Antibody Fv design against a Streptomyces effector-associated domain-containing protein

Target sequence: MDDRDDDPSLRRGRGRPDHEWQRVVVQALTASPVLADRSARAMLVELVGDVLGRPVHLREQATVPLQFLELVRFCVREDGGLPALAHAVRTVAGDGLTADTVGEQVRKFLEAVAPGRAGER

Starting Fv, numbered sequentially along each chain: VH: QVQLVQSGAEVKKPGSSVKVSCKASGGYISYLVIGWVRQAPGQGLEWVGSVSFKNGTPNYARKFQGRVTITADKSSNIAYMELTSLRFEDTAVYYCARIMRFYASSSSKSYSAALNVWGQGTTVTVSS VL: QSALTQPPSASGSPGQSVTISCTGTYNDVDAINFVSWYQQHAGKVPKLMIFEVYFRHSGVPDRFSGSKSGNTASLTVSGLQAEDEADYYCSSYDSKSRTIVFGGGTKLTVL

Computed backbone of the complex, before any changes:
């Protein structure tokens, strides 16, 4: 494995384009016919908490896309939160474009940050 | 939280069949996917197959295709695993477990999964 | 077929660290990206410890950690305690056989 320069913090003032992947995820969630339903969205949050082993408490937001962004940001901060989100979306929305998009974006992000995260010294 | 409780131990003769039940409670049962894993005495864990409560779709490990039937009954919240034409080497503890799927790609047909809730196990002994 | 190859045993003294490997066979690198780890004490049901290579399941002490390098995922148990004596299994989805597979298991002995 040759990943000596994969640390995003080495990008010296460049800023990371991590808003783009989050925007893609929020757009996919917003476009889901299943997640247009409020009880389905509540179930999504509950299933994230199930994976994490603790309840998820999100501030209520003015719009559905902002509420999805709040959930995504929460999952970025929590250890295991992004895999939990991918699971919850596939469970509620089913196999299809929404779940595949979310899963791919989560996988790409985690692969970009995963090498050397725990033991990189 | 989801809990899984399995039926009791079975002693069966070679050539017969066994049907193990796994009752789910708690959580959103209609979204569960239940997997079946067995463990012969002194051996490791072996995947048998799975079923979705949502649509009843089963999936079987190649080794068991033709001998196993895995079903889910939404009305009772019970999943079943039936294994036919029993042999001595089918003696094992049979576990049901909840499958959580974290990643999938329909184009590559790959996905990640973990078994986060396990039933207590059902011992099946095949003996003459 | 698949698989996931684990050493049959590992050992360490209390307070030491032990690492258990899980190596994909046949260049199945994608399987290593999604490994989960299970602990099984003698006579007990398996318990999920680590999912998605890195993430501890609820209630798992932070002395259990996961990592990967190349075609190998690893479970590391630091600060080894007597109760860590158990069998440990890795697991993943094998796209070749299109099924979930388990490694053969590693018996961890605390000396």
């Amino acid at each position: 494995m040759d990943d000596r320069d994969d640390d995003p913090s080495l990008r010296r003032g460049r800023g990371r384009p991590d808003h783009e992947w989050q925007r893609v995820v929020v757009q996919a969630l917003t476009a889901s016919p299943v997640l247009a339903d409020r009880s389905a969205r509540a179930m999504l949050v509950e299933l994230v908490g199930d994976v994490l082993g603790r309840p998820v408490h999100l501030r209520e937001q003015a719009t559905v896309p902002l509420q999805f962004l709040e959930l995504v940001r929460f999952c970025v901060r929590e250890d295991g939160g992004l895999p939990a989100l991918a699971h919850a979306v596939r469970t509620v929305a089913g196999d299809g474009l929404t779940a595949d998009t979310v899963g791919e974006q989560v996988r790409k992000f985690l692969e970009a940050v995963a090498p050397g995260r725990a033991g990189e010294r | 939280q989801v809990q899984l409780v399995q039926s009791g131990a079975e002693v069966k003769k070679p050539g017969s069949s066994v049907k193990v039940s796994c009752k789910a409670s708690g959580g959103y049962i209609s979204y569960l996917v239940i997997g079946w894993v067995r463990q012969a005495p002194g051996q490791g864990l072996e995947w048998v197959g799975s079923v979705s409560f949502k649509n009843g779709t089963p999936n079987y490990a190649r080794k068991f295709q033709g001998r196993v039937t895995i079903t889910a009954d939404k009305s009772s919240n019970i999943a079943y695993m039936e294994l036919t034409s029993l042999r001595f080497e089918d003696t094992a503890v049979y576990y049901c477990a909840r499958i959580m799927r974290f990643y999938a790609s329909s184009s590559s047909k790959s996905y990640s999964a973990a078994l986060n809730v396990w039933g207590q196990g059902t011992t099946v002994t095949v003996s003459s | 077929q698949s698989a996931l190859t684990q050493p049959p045993s590992a050992s360490g003294s209390p307070g030491q660290s032990v690492t258990i490997s899980c190596t994909g066979t046949y260049n199945d690198v994608d399987a290593i990206n999604f490994v989960s780890w299970y602990q099984q004490h003698a006579g007990k049901v398996p318990k999920l410890m680590i999912f998605e290579v890195y993430f501890r399941h609820s209630g798992v002490p932070d002395r259990f950690s996961g990592s990967k390098s190349g075609n190998t995922a690893s479970l590391t148990v630091s600060g080894l305690q007597a109760e860590d004596e158990a069998d440990y299994y890795c697991s993943s989805y094998d796209s070749k056989s299109r099924t979930i597979v388990f490694g053969g298991g590693t018996k961890l002995t605390v000396l």

All structures and binding outcomes here are computed, not measured.

Step 1. VL S58R is predicted to leave the binder's hold on the target far looser than the starting design's. The CDR-L2 serine only grazes target L52 and G53, and the variant has no reliable pose. Such light contacts do not explain so large a loss.

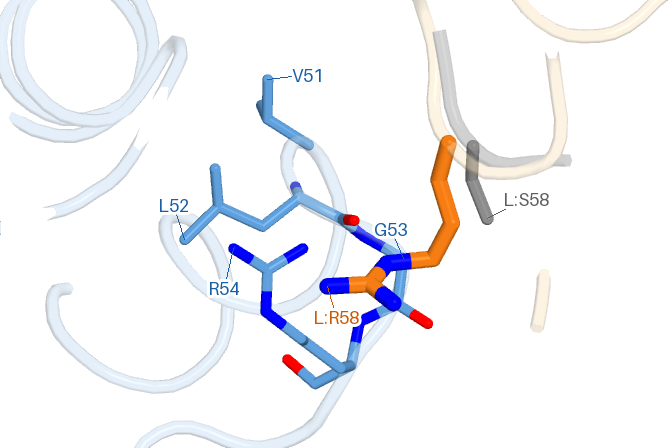
VL S58R overlaid on the earlier pose near target V51 to R54, with the old side chain gray, the new orange and target residues blue. The close-ups each come from a single predicted structure, whose polar contacts are dashed; a bond that most other predictions lack is treated as absent in the text.

Step 2. VH F102Q brings a large predicted loss in complex formation. The CDR-H3 phenylalanine lies against target P83 and H87, whereas the glutamine variant cannot be placed confidently. A flexible amide is probably a poor substitute for an aromatic face against these rings.

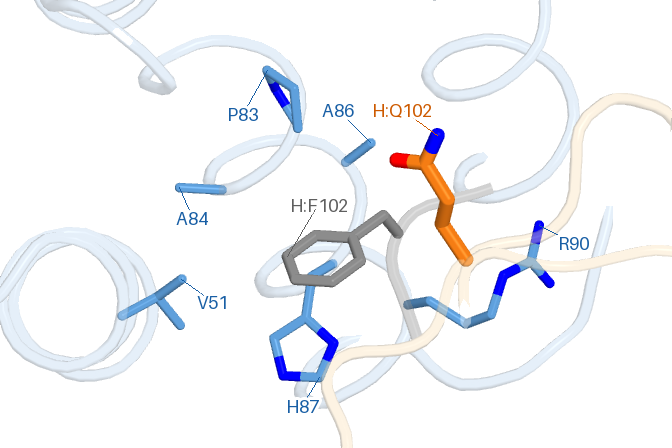
VH F102Q beside target V51, P83, H87 and R90.

Step 3. With VH M100I, the complex is expected to be more stable, and this variant becomes the incumbent. Isoleucine keeps methionine's contacts with target V51 and H87. Nearby, VH F102 reaches V51, VH Y103 shifts from G103 and E104 to R90, and VH A104 gains a backbone hydrogen bond with E104, although VH R101 loses its salt bridge to D95. The stiffer, branched side chain may help seat CDR-H3.

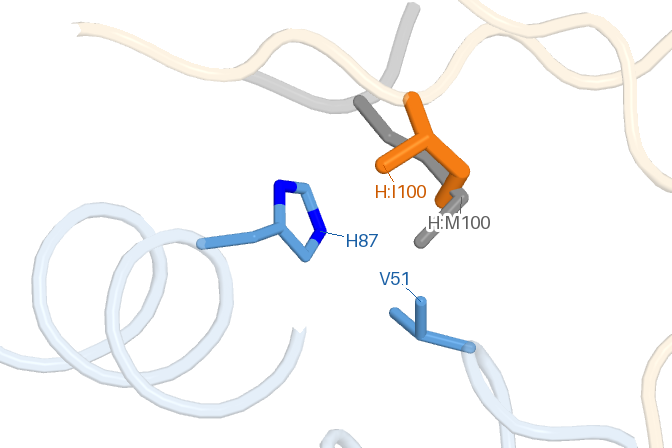
VH M100I with target V51 and H87.

Step 4. VH R98V/VL Y54S underperforms the incumbent in prediction. Valine gives up the salt bridge to target D50, and serine trades packing on target A114 and P115 for a glancing contact with R117. The pose shifts, bringing VH R101 near the like-charged target R90. Either mutation could be responsible.

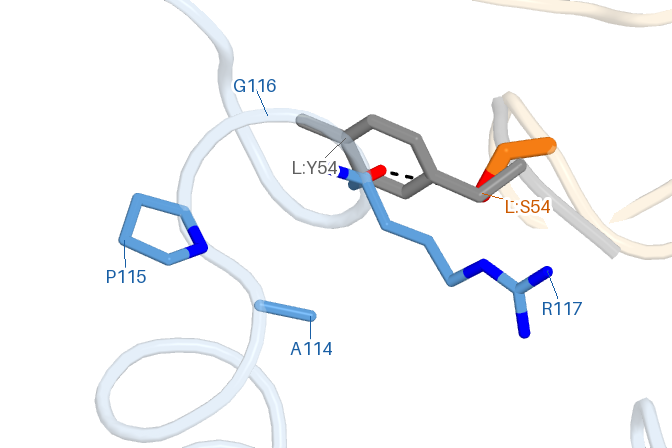
VL Y54S near target A114 to R117.

Step 5. Given VH S105R/VL F51E/VL F55S, the variant is expected to fall far short of the incumbent, and no dependable pose emerges. VH S105 only brushes target R90 and D100, but the phenylalanines cover G80 and P83, with VL F55 also reaching D79 and L110. Making that cover polar is a plausible cause, though the added arginine may contribute.

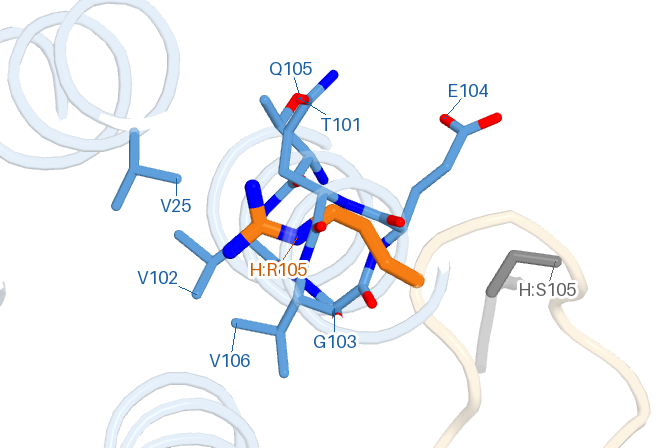
VH S105R overlaid on the earlier pose near target T101 to V106.

Step 6. VL F55V loosens the predicted hold. Valine barely reaches target G80, P83 and L110 and leaves D79, while the CDR-H3 contacts gained in step 3 disappear. Hydrophobicity alone seems insufficient here without a longer side chain.

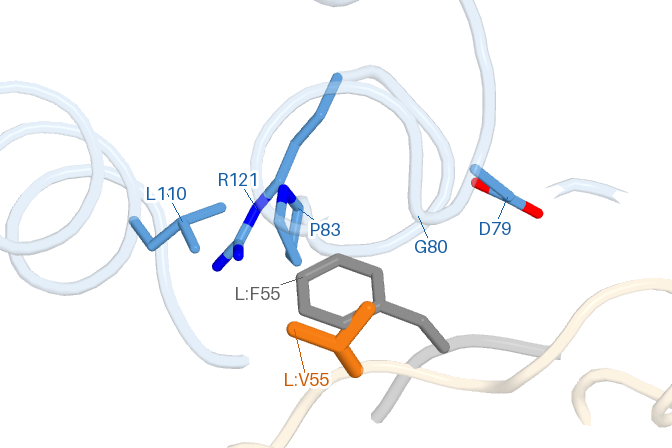
VL F55V with target D79, G80, P83 and L110.

Step 7. VH Y28V/VL F55M makes no clear difference to predicted complex formation, so the incumbent stays. Valine retains packing on target M43, E46 and L47, exchanging tyrosine's hydrogen bond to E46 for a backbone bond to D50. Methionine packs only on L110, and the pose shifts. The pair is tolerated, but one mutation could be offsetting the other.

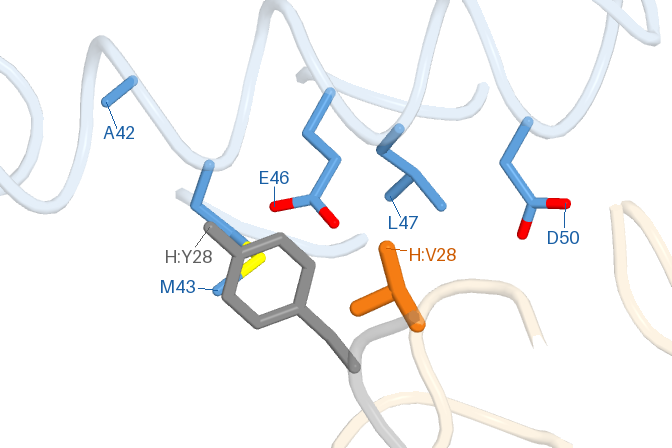
VH Y28V with target M43, E46, L47 and D50.

Step 8. Assuming the binder acquires VH S106E/VL H57D, the modelled complex is far less stable and has no trustworthy pose. The original serine hydrogen-bonds to target D100, and the histidine to the backbone of V51. Carboxylates cannot ordinarily donate hydrogen bonds, and the glutamate may also repel D100.

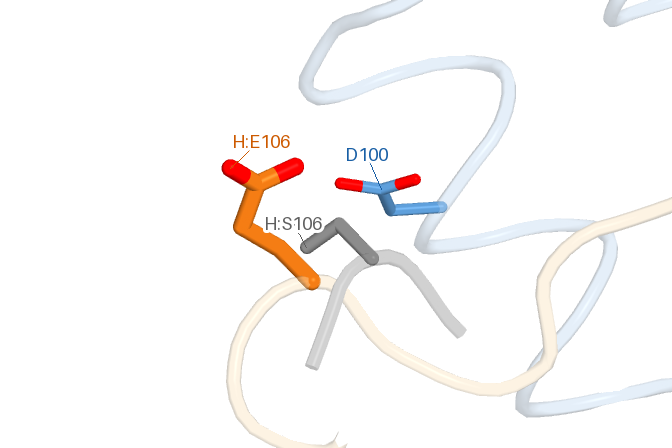
VH S106E beside target D100.

Step 9. VL F51Y is predicted to underperform the incumbent. This framework residue gains a hydrogen bond to the backbone of target G80 but loses its packing on P83, and the salt bridge from VL E52 to target R107 goes too. The added hydroxyl apparently does not repay what it disturbs.

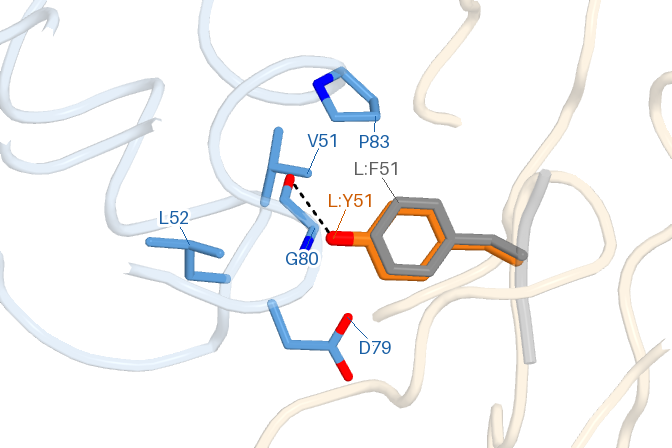
VL F51Y with target V51, G80 and P83.

Step 10. Given VH Y31V/VL F51T, expected binding falls well below the incumbent's. Valine keeps target T91 but swaps M43 for L47, while threonine leaves G80 and scarcely meets P83. The pose moves, and CDR-H3 loses contacts with target V51, D100 and E104. Shrinking both aromatics probably removes support for the original orientation.

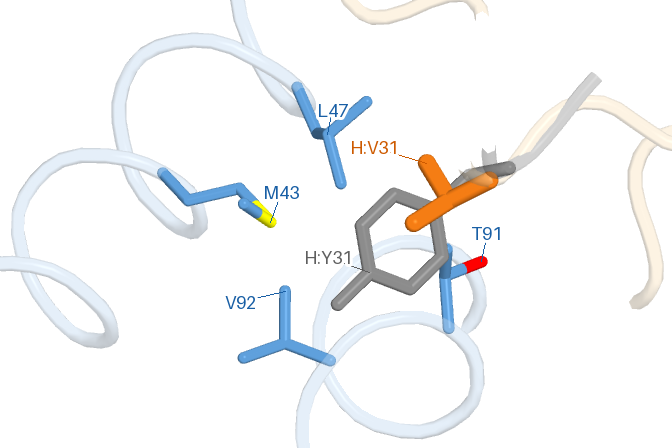
VH Y31V with target M43, L47, T91 and V92.

Step 11. VL F51Y/H57L/S58Q leaves the predicted hold looser. Tyrosine again bonds to target G80, this time packing on P83. Leucine cannot make histidine's hydrogen bond to V51, and glutamine loses the backbone pairing with L52 that serine makes in the incumbent. VL R56 also releases target D79. CDR-L2 appears to loosen, but F51Y is already unfavorable alone, so the others' share is unclear.

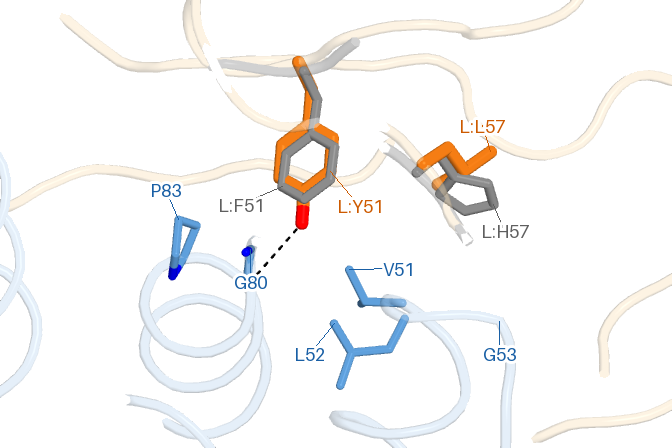
VL F51Y and H57L with target V51, L52, G53, G80 and P83.

Step 12. VH Y103E/VH A114M/VL Y54R brings a predicted gain in complex formation, and all are carried forward. Methionine packs on target V51, where alanine made no lasting contact. Glutamate stays against R90, a suitable charge partner, though it also approaches acidic D95. Arginine exchanges tyrosine's packing on target A114 and P115 for light contacts. The added packing and charge match are plausible contributors, but neither is isolated.

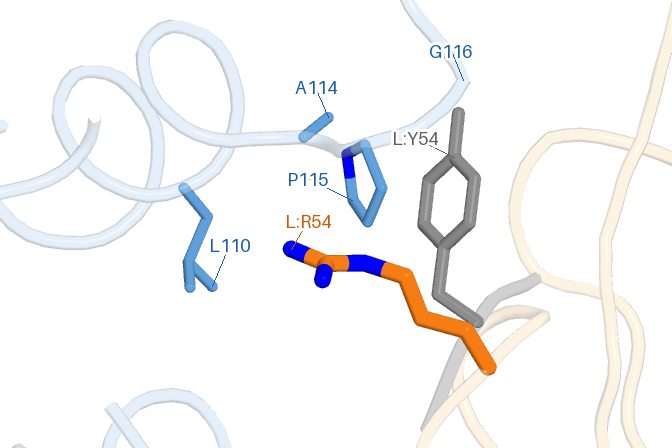
VL Y54R near target L110, A114 and P115.

Step 13. With VH A104Y/VL N33K, the modelled complex is more stable, giving a new incumbent. Alanine only skims target G103 and R107, whereas tyrosine packs on these, A86 and V106, with its backbone bonded to R90. VL position 33 makes no persistent contact before or after. Filling the space between target helices is the likelier explanation, though the mutations are not tested separately.

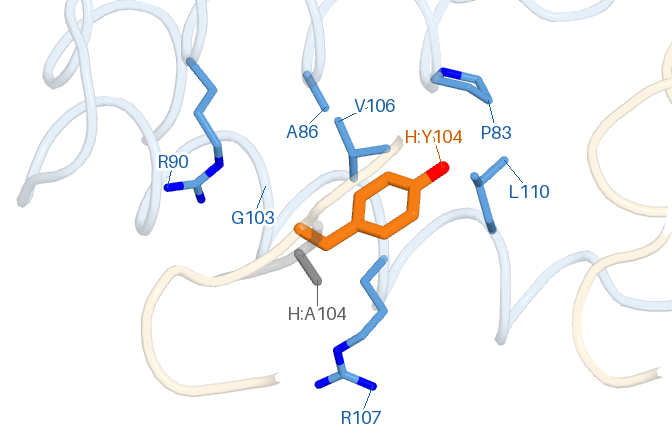
VH A104Y among target A86, R90, G103, V106 and R107.

Step 14. VH R101E/E103D outperforms the incumbent in prediction and replaces it. VH position 101 keeps its backbone hydrogen bond to target H87, and position 103 keeps its backbone bond and packing with R90. The shorter aspartate no longer crowds target D95, and reversing the charge at 101 may suit nearby R90. Better electrostatics is a reasonable inference, although no new salt bridge appears.

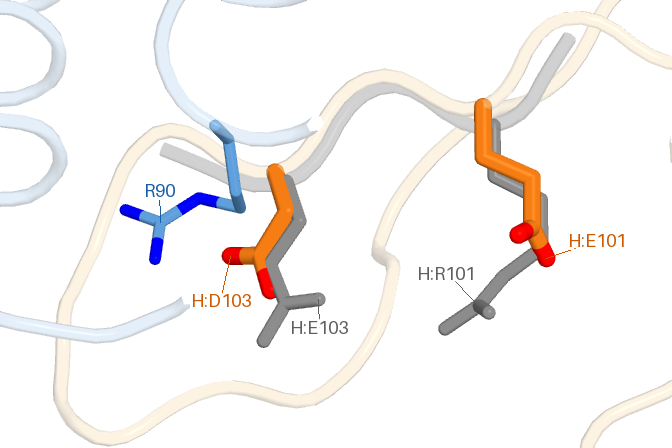
VH R101E and E103D around target R90.

Step 15. Given VH R98L/VH I100F/VL S58R, the variant is expected to fall short of the incumbent. Leucine abandons the salt bridge to target D50, while phenylalanine adds packing there alongside V51 and H87. Arginine trades the L52 backbone pairing for a bond to G53, so unlike in step 1 it is accommodated in a pose. VH N116 and VL H57 lose their bonds to target D50 and V51. The extra packing seemingly cannot replace these polar contacts.

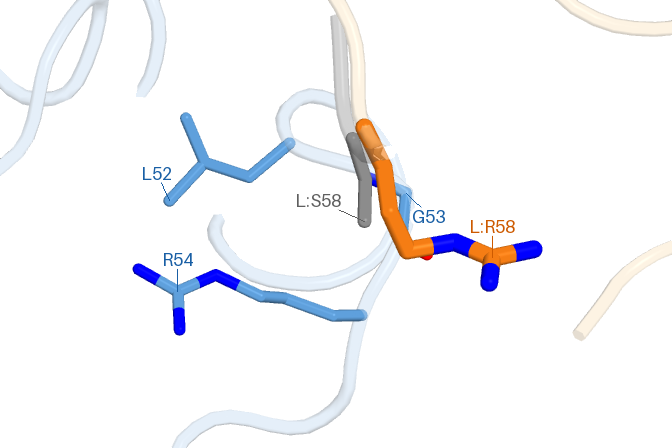
VL S58R with target L52, G53 and R54.

Step 16. VL D30G/H57Q leaves the predicted hold about as it was, and is not kept. VL position 30 has no stable target contact in either form. Glutamine preserves the hydrogen bond to the backbone of target V51 and also reaches G53, suggesting that position 57 needs a donor more than a ring.

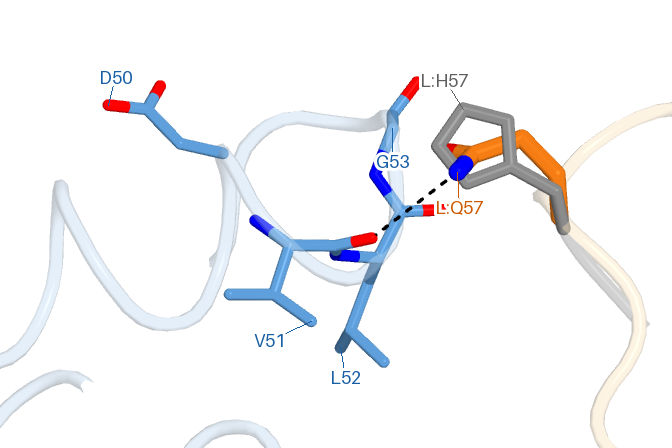
VL H57Q with target D50 to G53.

Step 17. VH F102P/VL S58N brings a large predicted loss in complex formation. Asparagine keeps the L52 backbone pairing and adds contacts with target G53 and R54. Proline retains H87 but loses V51 and P83, and its neighbors VH E101 and Y104 lose backbone bonds to the target. Together with step 2, this points toward the missing phenylalanine, perhaps compounded by a distorted loop.

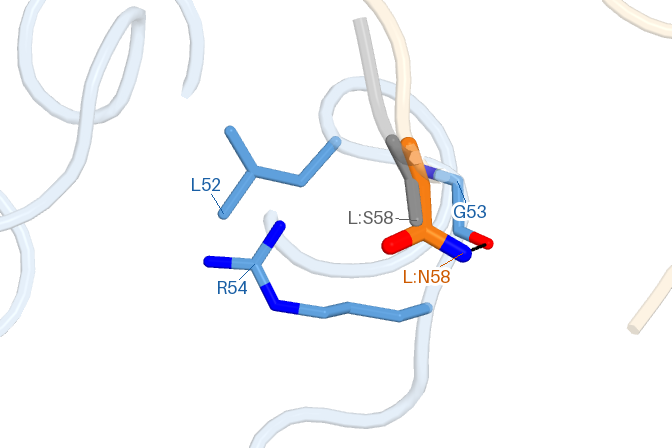
VL S58N with target L52, G53 and R54.

The best design comes from step 14. It carries VH M100I/R101E/Y103D/A104Y/A114M and VL N33K/Y54R, and is predicted to bind far better than the start, with a confidently modelled interface.

Final sequence: VH: QVQLVQSGAEVKKPGSSVKVSCKASGGYISYLVIGWVRQAPGQGLEWVGSVSFKNGTPNYARKFQGRVTITADKSSNIAYMELTSLRFEDTAVYYCARIIEFDYSSSSKSYSAMLNVWGQGTTVTVSS VL: QSALTQPPSASGSPGQSVTISCTGTYNDVDAIKFVSWYQQHAGKVPKLMIFEVRFRHSGVPDRFSGSKSGNTASLTVSGLQAEDEADYYCSSYDSKSRTIVFGGGTKLTVL

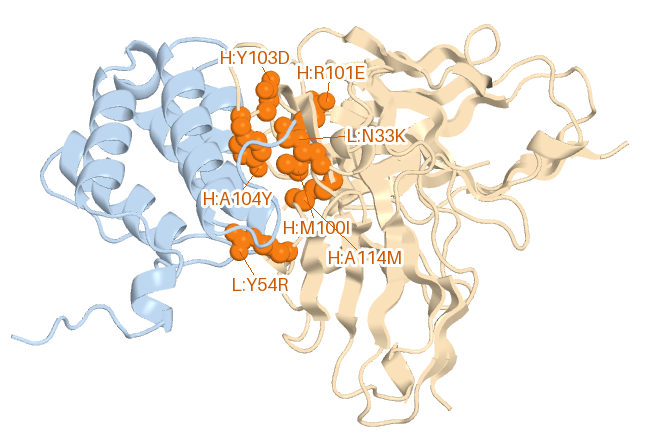
The final complex, with the target pale blue, the binder pale orange and side chains changed from the start as orange spheres.

The predictions favor nonpolar cover over target V51, G80, P83, H87 and L110: isoleucine at VH 100, phenylalanine at VH 102 and VL 51, and phenylalanine or possibly methionine at VL 55. From combined mutations, they also support methionine at VH 114 against V51, tyrosine at VH 104 between target A86 and R107, and acidic residues at VH 101 and 103 near R90. VH Y28 and Y31 cover target M43, E46 and T91.

Along target D50 to G53, the favored designs keep the VH R98 salt bridge, a hydrogen-bond donor at VL 57 and serine at VL 58. The predictions argue against shrinking the central aromatics or making them polar, even by a hydroxyl at VL 51. More tentatively, they disfavor acids at VH 106 or VL 57, and new contacts gained at the expense of existing backbone hydrogen bonds.